# Designing a minibinder against PorQ

The target is PorQ, a type IX secretion system protein from Bacteroidota.

Target sequence: MQRRSIIFFLFFSGSLQAQTLGGNSVFNFLKLPNTPQLSAMGGVNISSVSNDVGLAFNNPALLSPAMHTQMNTVFNNFYDGVNAYHLSLGYHHAKLNTTFLWGLNYLNYGTLAQTDAAGNLLGSFRPTDWVMQISASRRYLQRWQYGMTVKFIHSNYGQYRSSGIAADVGVLYHDTANALSVSVVAKNMGMQLKKYDGTDPSDLPFDLQAGLSKRLQNSPFGFSITAHHLHQFDLSYNDTVFNNSNGFGNGSSKFSFDKLFRHFVLAANIYLGDKVELAMGYNYLRRKELNIGNSGNGLTGFSMGVSLLLNKLQVRYARSQYQNNTSYNQFGLNISLNQYFGLGKFGERIGW

Starting binder sequence: DDVYIYVNGKFYYQPLKKSLDPKNLKVSSYEDEDGNVVVEVESDNGKKDIVLGKEAKDVDAYIVMPIRDSNGYKYTLTIYVYKDGKVEFDYVR

Backbone model:
């Protein structure tokens, strides 16, 4: 009875992780994009510089004083019955000359049946994942910023619970006049503090990333390219479906443009005046992993989004295609609380 | 549009009538006759003086304001004002 229940839990857990990148690590929900801009650009982007505190949750080097009291809230619809929620808040501390971020991702997978291998109903449970993050960033000279994040991670699958701690470190170079940005981030350096009962310890989803973004001058276009998983040379080896099937021949030693391209995510932006931005993205790794495991449609790995940038409000929507009939839909709002609720608001006493 | 000013943990704002062009943007600071720190922002289409007050001499401060290029694209300008009188700036969309 316990063995049958454990097998069912492991099967369900594997199914959820299979949509993101396979089952080599715990807390794979950390890989999900938290904000519509990130989703629209293919889910992996560390170099797109904008006044969006939600991007700083992903790369702490993007955090700036302009994000002081900026709140980003995001509703995510992912799978039937799976919802994710994001909240982040920026705060600039003047004496430290340091910008901080507090943020939360919360995933609710809905109510699921717990059955044994014979199909007997044992009960129900509500799996959840969440991460709370605290980030700090500082400026260094004219064009450089650096930041770090500490993450507190909790996962609950009924009777099975796990916790972890992790950190990110990021560096950004931003040449404002040429509209060029370059960033490097090491993500999810940490460990599992409490493993699931009856399982072996597992690694966190560590990721070394580098990215470049450029806005084309005198045009409405921008582009970015991001390399992820730089610490791993052969990403096909992390796909247990391919490795078990012997579909790739000699896995790690030989090849190829496919292995190289699995590291890259491409994005393009179209800027329409001062209020509307369009974004699109292509995630090569996501396309290859999801198409092989399922008969996906031709849009797997593609993402798109739209932003409406009003004077005191940013509204964003993004859609990413993951699997056949499965998409990640995000709706997001950004406001600066001190502009709406008068926190620290003054009349006309100082300057002007 | 508004200019946002952050000095010594306090938040201030002022209306902004005309957006500056980021082309040839220059930012400097000086101390006026009354001892106030003043930040001057100048570009091809004009200039703007922003008064931070006397307390900005002893602490770092920053300013956030919109700017617009000749094609109408809006950027967020951040100006970093250091207590030794140095200024730096950055802008993003």
């Amino acid at each position: 009875m316990q063995r049958r229940s454990i097998i069912f839990f492991l099967f369900f857990s594997g199914s959820l992780q299979a949509q993101t990148l396979g089952g080599n690590s715990v807390f794979n929900f950390l890989k999900l994009p938290n904000t519509p801009q990130l989703s629209a650009m293919g889910g992996v982007n560390i170099s797109s510089v904008s006044n969006d505190v939600g991007l700083a949750f992903n790369n702490p080097a993007l955090l700036s004083p302009a994000m002081h009291t900026q709140m980003n809230t995001v509703f995510n619809n992912f799978y039937d019955g799976v919802n994710a929620y994001h909240l982040s808040l920026g705060y600039h501390h003047a004496k430290l000359n340091t910008t901080f971020l507090w943020g939360l991702n919360y995933l609710n997978y809905g109510t699921l049946a717990q059955t044994d291998a014979a199909g007997n109903l044992l009960g129900s449970f509500r799996p959840t994942d969440w991460v709370m993050q605290i980030s700090a960033s500082r400026r260094y000279l004219q064009r450089w910023q650096y930041g770090m994040t500490v993450k507190f991670i909790h996962s609950n699958y009924g009777q099975y619970r796990s916790s972890g701690i992790a950190a990110d470190v990021g560096v950004l170079y931003h040449d404002t006049a040429n509209a060029l940005s370059v960033s490097v981030v090491a993500k999810n350096m940490g460990m599992q503090l409490k493993k699931y009962d009856g399982t072996d310890p597992s690694d966190l989803p560590f990721d070394l990333q580098a990215g470049l973004s450029k806005r084309l001058q005198n045009s409405p276009f921008g582009f970015s390219i991001t390399a992820h998983h730089l610490h791993q040379f052969d990403l096909s080896y992390n796909d247990t479906v391919f490795n078990n099937s012997n579909g790739f021949g000699n896995g790690s030693s030989k090849f190829s443009f496919d292995k190289l391209f699995r590291h890259f995510v491409l994005a393009a932006n179209i800027y329409l005046g001062d209020k509307v931005e369009l974004a699109m993205g292509y995630n090569y790794l996501r396309r290859k992993e999801l198409n092989i495991g399922n008969s996906g449609n031709g849009l797997t790995g593609f993402s798109m989004g739209v932003s409406l940038l009003l004077n005191k409000l940013q509204v964003r929507y993004a859609r990413s295609q993951y699997q056949n009939n499965t998409s990640y839909n995000q709706f997001g709002l950004n406001i600066s609380l001190n502009q709406y609720f008068g926190l620290g608001k003054f009349g006309e006493r100082i300057g002007w | 549009d508004d200019v946002y000013i952050y000095v010594n943990g306090k938040f201030y704002y002022q209306p902004l009538k005309k957006s500056l062009d980021p082309k040839n943007l220059k930012v400097s600071s000086y101390e006026d006759e009354d001892g106030n720190v003043v930040v001057e922002v100048e570009s091809d289409n004009g200039k703007k003086d922003i008064v931070l007050g006397k307390e900005a001499k002893d602490v770092d401060a920053y300013i956030v304001m919109p700017i617009r290029d000749s094609n109408g694209y809006k950027y967020t300008l951040t100006i970093y004002v250091y207590k030794d009188g140095k200024v730096e700036f950055d802008y993003v969309r």

All structures and effects on binding described here come from computational prediction, not laboratory measurement.

## Step 1: E88Q

Binder E88, in strand 8, forms a salt bridge with target R139 and rests against Q142. With E88Q on the binder, predicted binding is down relative to the starting design.

Glutamine keeps the Q142 contact but loses the salt bridge. The likely cost is that it gives up the charge while adding no new surface in exchange. E88 stays.

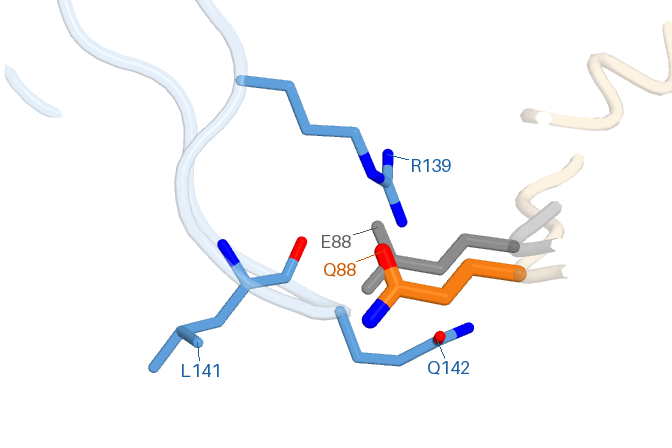
E88Q beside target R139, L141 and Q142, with the old side chain in gray, the new one in orange and target residues in blue. These views use one predicted model apiece and draw its polar contacts as dashes; a bond that most other predictions lack is treated as absent in the text.

## Step 2: Y75E and D90A

Binder Y75, in strand 7, lies against target R215 and hydrogen-bonds to it, while D90, in strand 8, hydrogen-bonds to target H174 and T176. Set against the starting design, the Y75E/D90A variant is predicted to be far inferior.

It cannot be placed reliably on PorQ. Losing either the aromatic ring or the carboxylate could be responsible, and both substitutions are discarded.

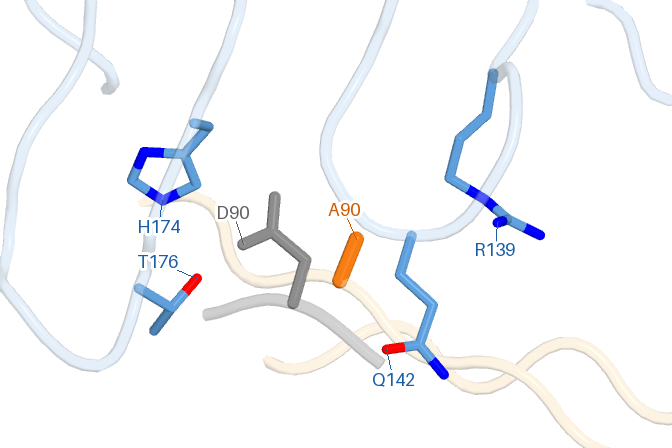
D90A with target R139, Q142, H174 and T176.

## Step 3: K48E

Binder K48, in strand 5, has no lasting contact with the target. The K48E variant is predicted to be a worse binder than the starting design.

Glutamate makes no lasting contact either, so the contacts do not explain the cost of this charge reversal. K48 is retained.

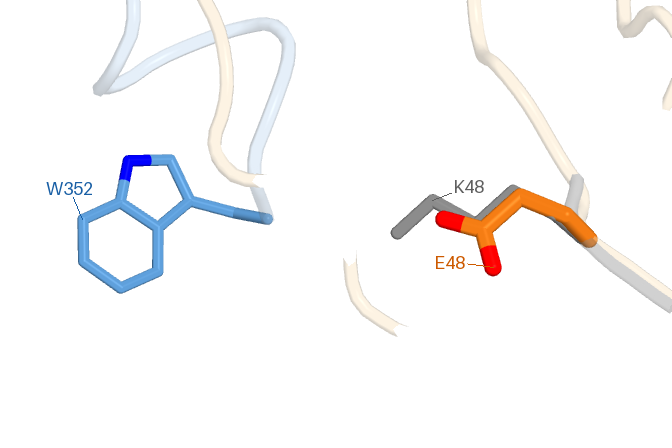
K48E with target W352.

## Step 4: Y73D

Binder Y73, in strand 7, nestles against target R215, P220, Y271 and G273. In the model, Y73D appears to leave the binder worse at binding PorQ.

The variant's position on the target is uncertain. A short, charged aspartate probably cannot cover the patch that the broad tyrosine ring spans, and Y73 stays.

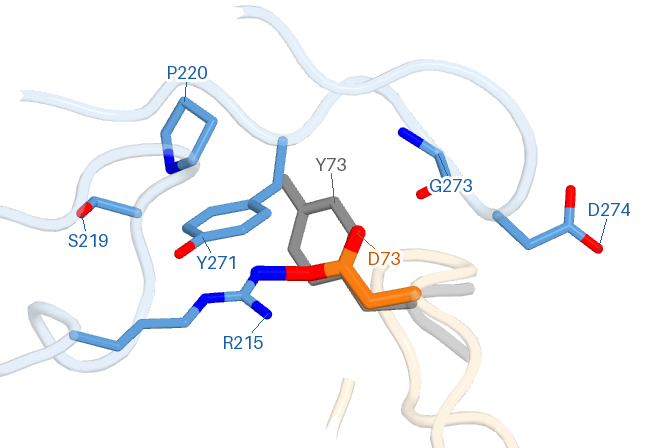
Y73D with target R215, P220, Y271, G273 and their neighbours.

## Step 5: D49Y and M65L

Neither binder D49, in strand 5, nor M65, in strand 6, touches the target consistently. With D49Y and M65L, predicted binding falls sharply from that of the starting design.

No dependable bound arrangement emerges. The pair may disturb the binder's own sheet, but the contacts offer no explanation and neither substitution is tested alone. Both are dropped.

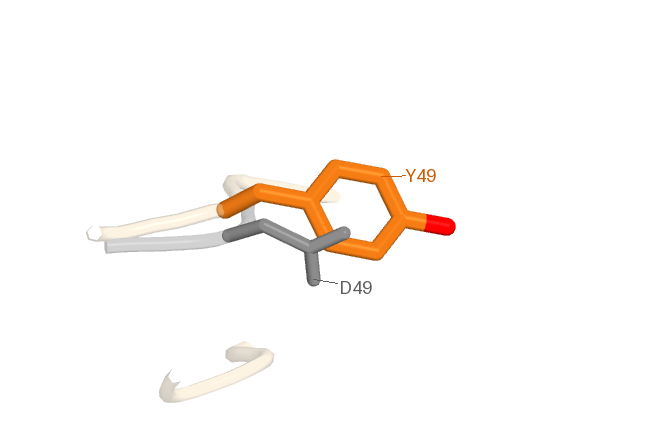
D49Y, with no target residue near enough to be drawn.

## Step 6: F89Q

Binder F89, in strand 8, only grazes target R139 and Q142. When the F89Q variant is compared with the starting design, its computed binding is far inferior.

The model finds no convincing way to seat it on PorQ. Since the ring has so little target contact, its role may be to support strand 8 through hydrophobic packing within the binder, which polar glutamine would do poorly. F89 stays.

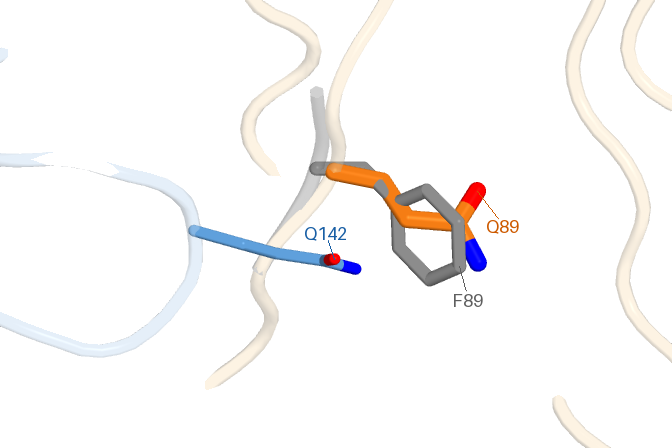
F89Q with target Q142.

## Step 7: D60N

Binder D60 sits in a loop and has no regular partner on the target. The D60N variant is predicted to be a better binder than the starting design.

N60 hydrogen-bonds to the backbone of target A94, and binder T78 comes to rest against target P65. Asparagine is close to aspartate in shape but is neutral and can donate a hydrogen bond, which plausibly suits an approach to backbone carbonyls. D60N is carried forward in the best design so far.

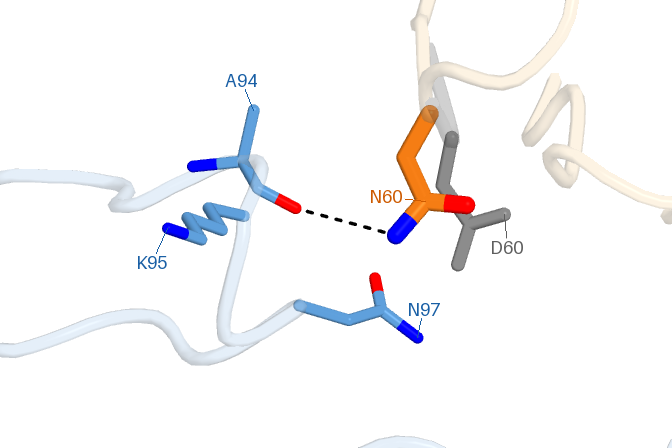
D60N with target A94, K95 and N97.

## Step 8: K74A and E88A

Binder K74, in strand 7, lies against target D274, while binder E88 pairs with target R139 and touches Q142. In the model, K74A and E88A appear to leave binding much weaker than in the best design so far.

A74 scarcely reaches D274, and A88 keeps Q142 but loses the salt bridge. Binder D90 now pairs with R139, and binder Y13 loses its backbone hydrogen bond to target G347. Trimming side chains that face opposite charges probably explains the loss, though their shares cannot be separated. Neither substitution is kept.

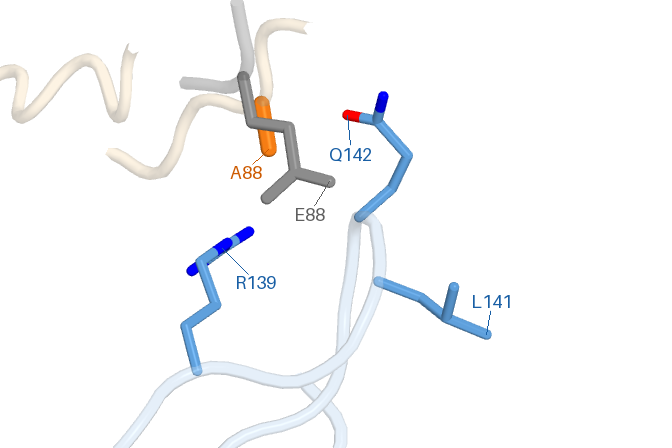
E88A with target R139, L141 and Q142.

## Step 9: Y62F and F89Y

Binder Y62, in strand 6, rests on target P65 and H92, and the backbone of binder F89 at this stage hydrogen-bonds to target R139 and Q142. With Y62F and F89Y, predicted binding is up on the best design so far.

F62 keeps its neighbours and adds target H68, while Y89 preserves the backbone bonds. The contacts of binder Y13 with the backbone of target G347 and of binder T78 with target P65 are lost. Without a hydroxyl, the ring at 62 may fit its patch more closely, but the gain belongs to the pair. Both are carried forward.

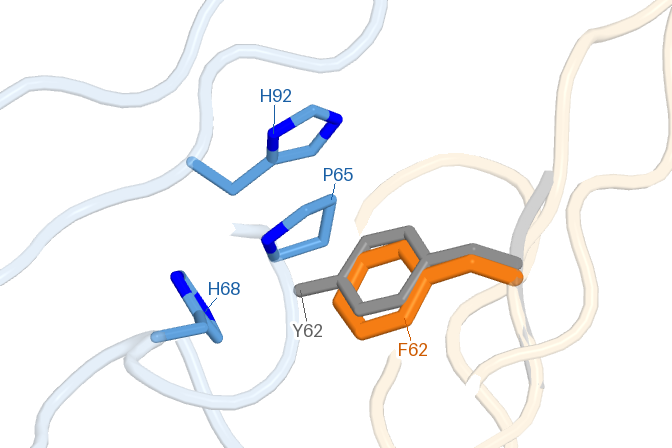
Y62F with target P65, H68 and H92.

## Step 10: D1R and K10M

Binder D1, at the amino terminus, brushes target N311, and binder K10, in strand 2, brushes target I350. Set against the best design so far, the D1R/K10M variant has far inferior predicted binding.

R1 has no stable partner, and M10 lies against target K345. Binder I5 gains target I350, and binder F11 gains target G344 and a backbone hydrogen bond with K345, while binder T76 loses target N51. These changes do not readily explain so large a drop, and they show that new contacts need not improve a design. The pair is discarded.

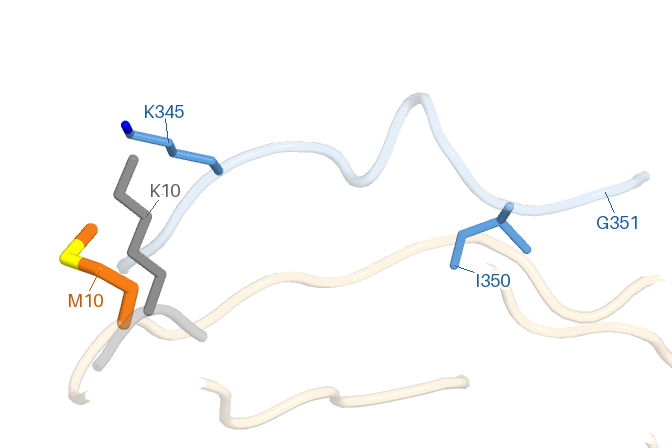
K10M with target K345, I350 and G351.

## Step 11: K10D and Y89F

Binder K10 lightly touches target I350, and binder Y89 bonds through its backbone to target R139 and Q142. The K10D/Y89F variant is predicted to be a better binder than the best design so far.

Neither new residue holds a steady target contact. Binder I5 gains target I350, binder F11 gains target Q339 and G344, and binder D90 loses its hydrogen bonds to target H174 and T176. A negative charge at 10 may suit the target segment carrying K345 and R349, although the return to phenylalanine at 89 could also contribute. Both substitutions are kept.

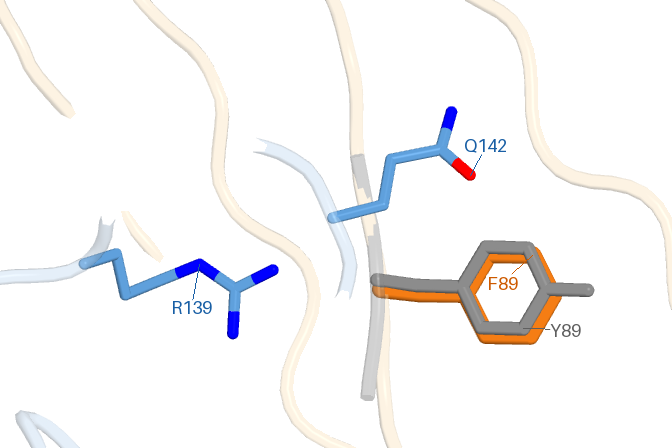
Y89F with target R139 and Q142.

## Step 12: Y6H and V92M

Binder Y6, in strand 1, leans on target H68, and binder V92, in strand 8, on target V49 and S50. In the model, Y6H and V92M appear to leave binding about level with the best design so far.

H6 only skims target H68 and N338, whereas the longer M92 keeps its neighbours and adds target N51. Binder F89, D90 and R93 gain hydrogen bonds to target R139, H174 and N51, respectively, and binder Y82 loses its bond to R139. Gains and losses may cancel, and neither substitution is adopted.

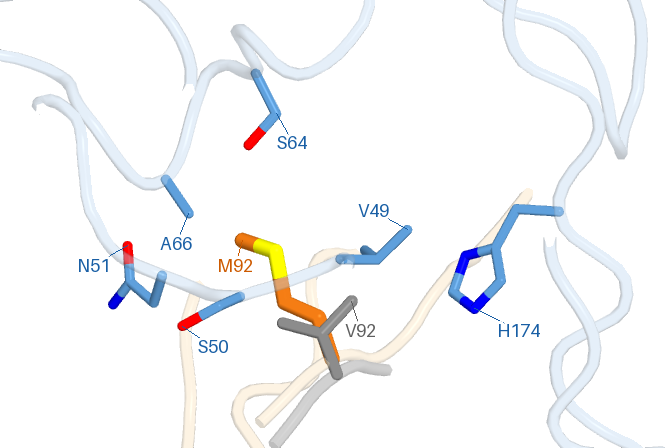
V92M with target V49, S50, N51 and nearby residues.

## Step 13: T76S

Binder T76, in strand 7, touches target N51. With T76S, predicted binding is essentially flat against the best design so far.

Serine, which lacks threonine's methyl group, loses that contact, and binder N60 no longer rests against target N97. Both contacts seem to contribute little. T76 remains.

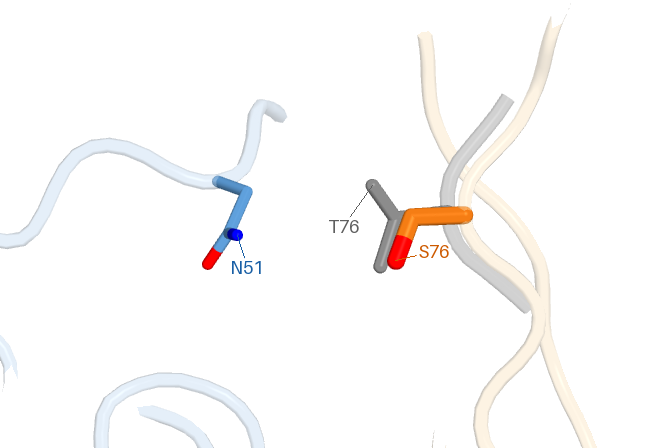
T76S with target N51.

## Step 14: E88Y

Binder E88 forms its salt bridge with target R139 and lies along L141 and Q142. Compared with the best design so far, the E88Y variant is nearly indistinguishable in computed binding.

Y88 keeps L141 and Q142 without the salt bridge, and binder Y80 replaces Y82 as a hydrogen-bond partner of R139. The large ring and this rearrangement may make up for the missing charge in a way that glutamine does not in step 1. E88 is retained.

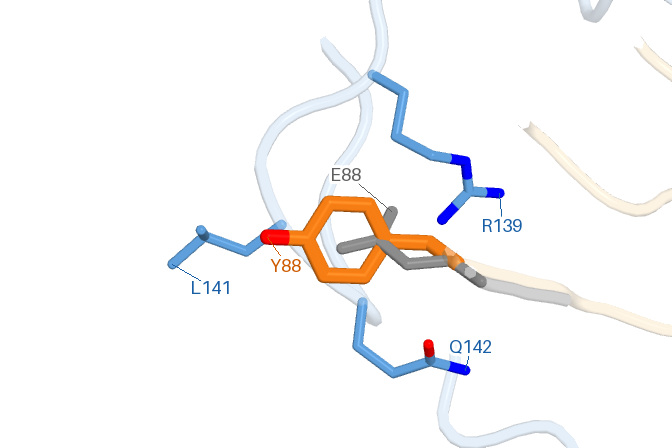
E88Y with target R139, L141 and Q142.

## Step 15: F11Y and Y91L

Binder F11, in strand 2, sits among target N338, Q339, L343 and G344 and shares a backbone hydrogen bond with K345. Binder Y91, in strand 8, touches target T176. The F11Y/Y91L variant is predicted to be a worse binder than the best design so far.

Y11 loses only Q339, while L91 keeps T176 and bonds to it through its backbone. Binder E88 and D90 gain hydrogen bonds to target Q142 and T176, respectively, but binder N60 loses target A94 and N97, and binder F62 loses target H68. The binder may shift at the expense of those contacts, through either substitution. Both are dropped.

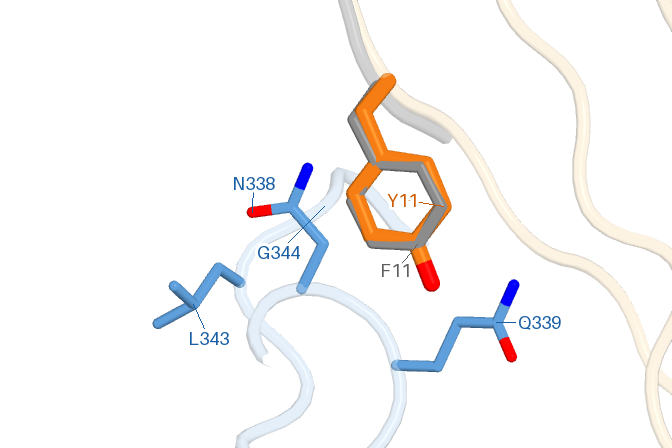
F11Y with target N338, Q339, L343 and G344.

## The final design and what PorQ favors

The best design overall comes from step 11. It differs from the start by K10D, D60N and Y62F, and its predicted binding is far better.

Final binder sequence: DDVYIYVNGDFYYQPLKKSLDPKNLKVSSYEDEDGNVVVEVESDNGKKDIVLGKEAKDVNAFIVMPIRDSNGYKYTLTIYVYKDGKVEFDYVR

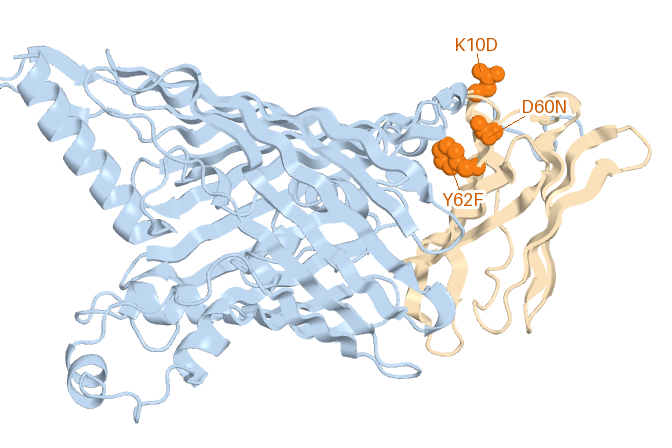
The final complex, with the target in pale blue, the binder in pale orange and side chains that differ from the start as orange spheres.

The predictions favor binder strands that present aromatic rings to several patches of PorQ. Binder Y73 covers target R215, P220 and Y271, with binder Y75 also on R215, and binder F62 meets target P65, H68 and H92. Binder F11 and Y13 hold the target loop around K345 through both packing and backbone hydrogen bonds.

Among polar binder residues, the clearest preference is for a neutral amide at 60, facing the backbone of target A94. Position 88 suits a glutamate paired with target R139, or about equally a tyrosine. Support for lysine at 74 and aspartate at 10 and 90, like that for the rings at 11, 62 and 75, comes only from paired substitutions. Position 76 accepts threonine or serine.

The predictions disfavor replacing the binder's Y73 with aspartate, putting glutamine at 88, and trimming both 74 and 88 to alanine. They also favor caution where target contact is slight or absent: keeping an aromatic ring at 89 and lysine at 48, and avoiding D49Y with M65L or D1R with K10M.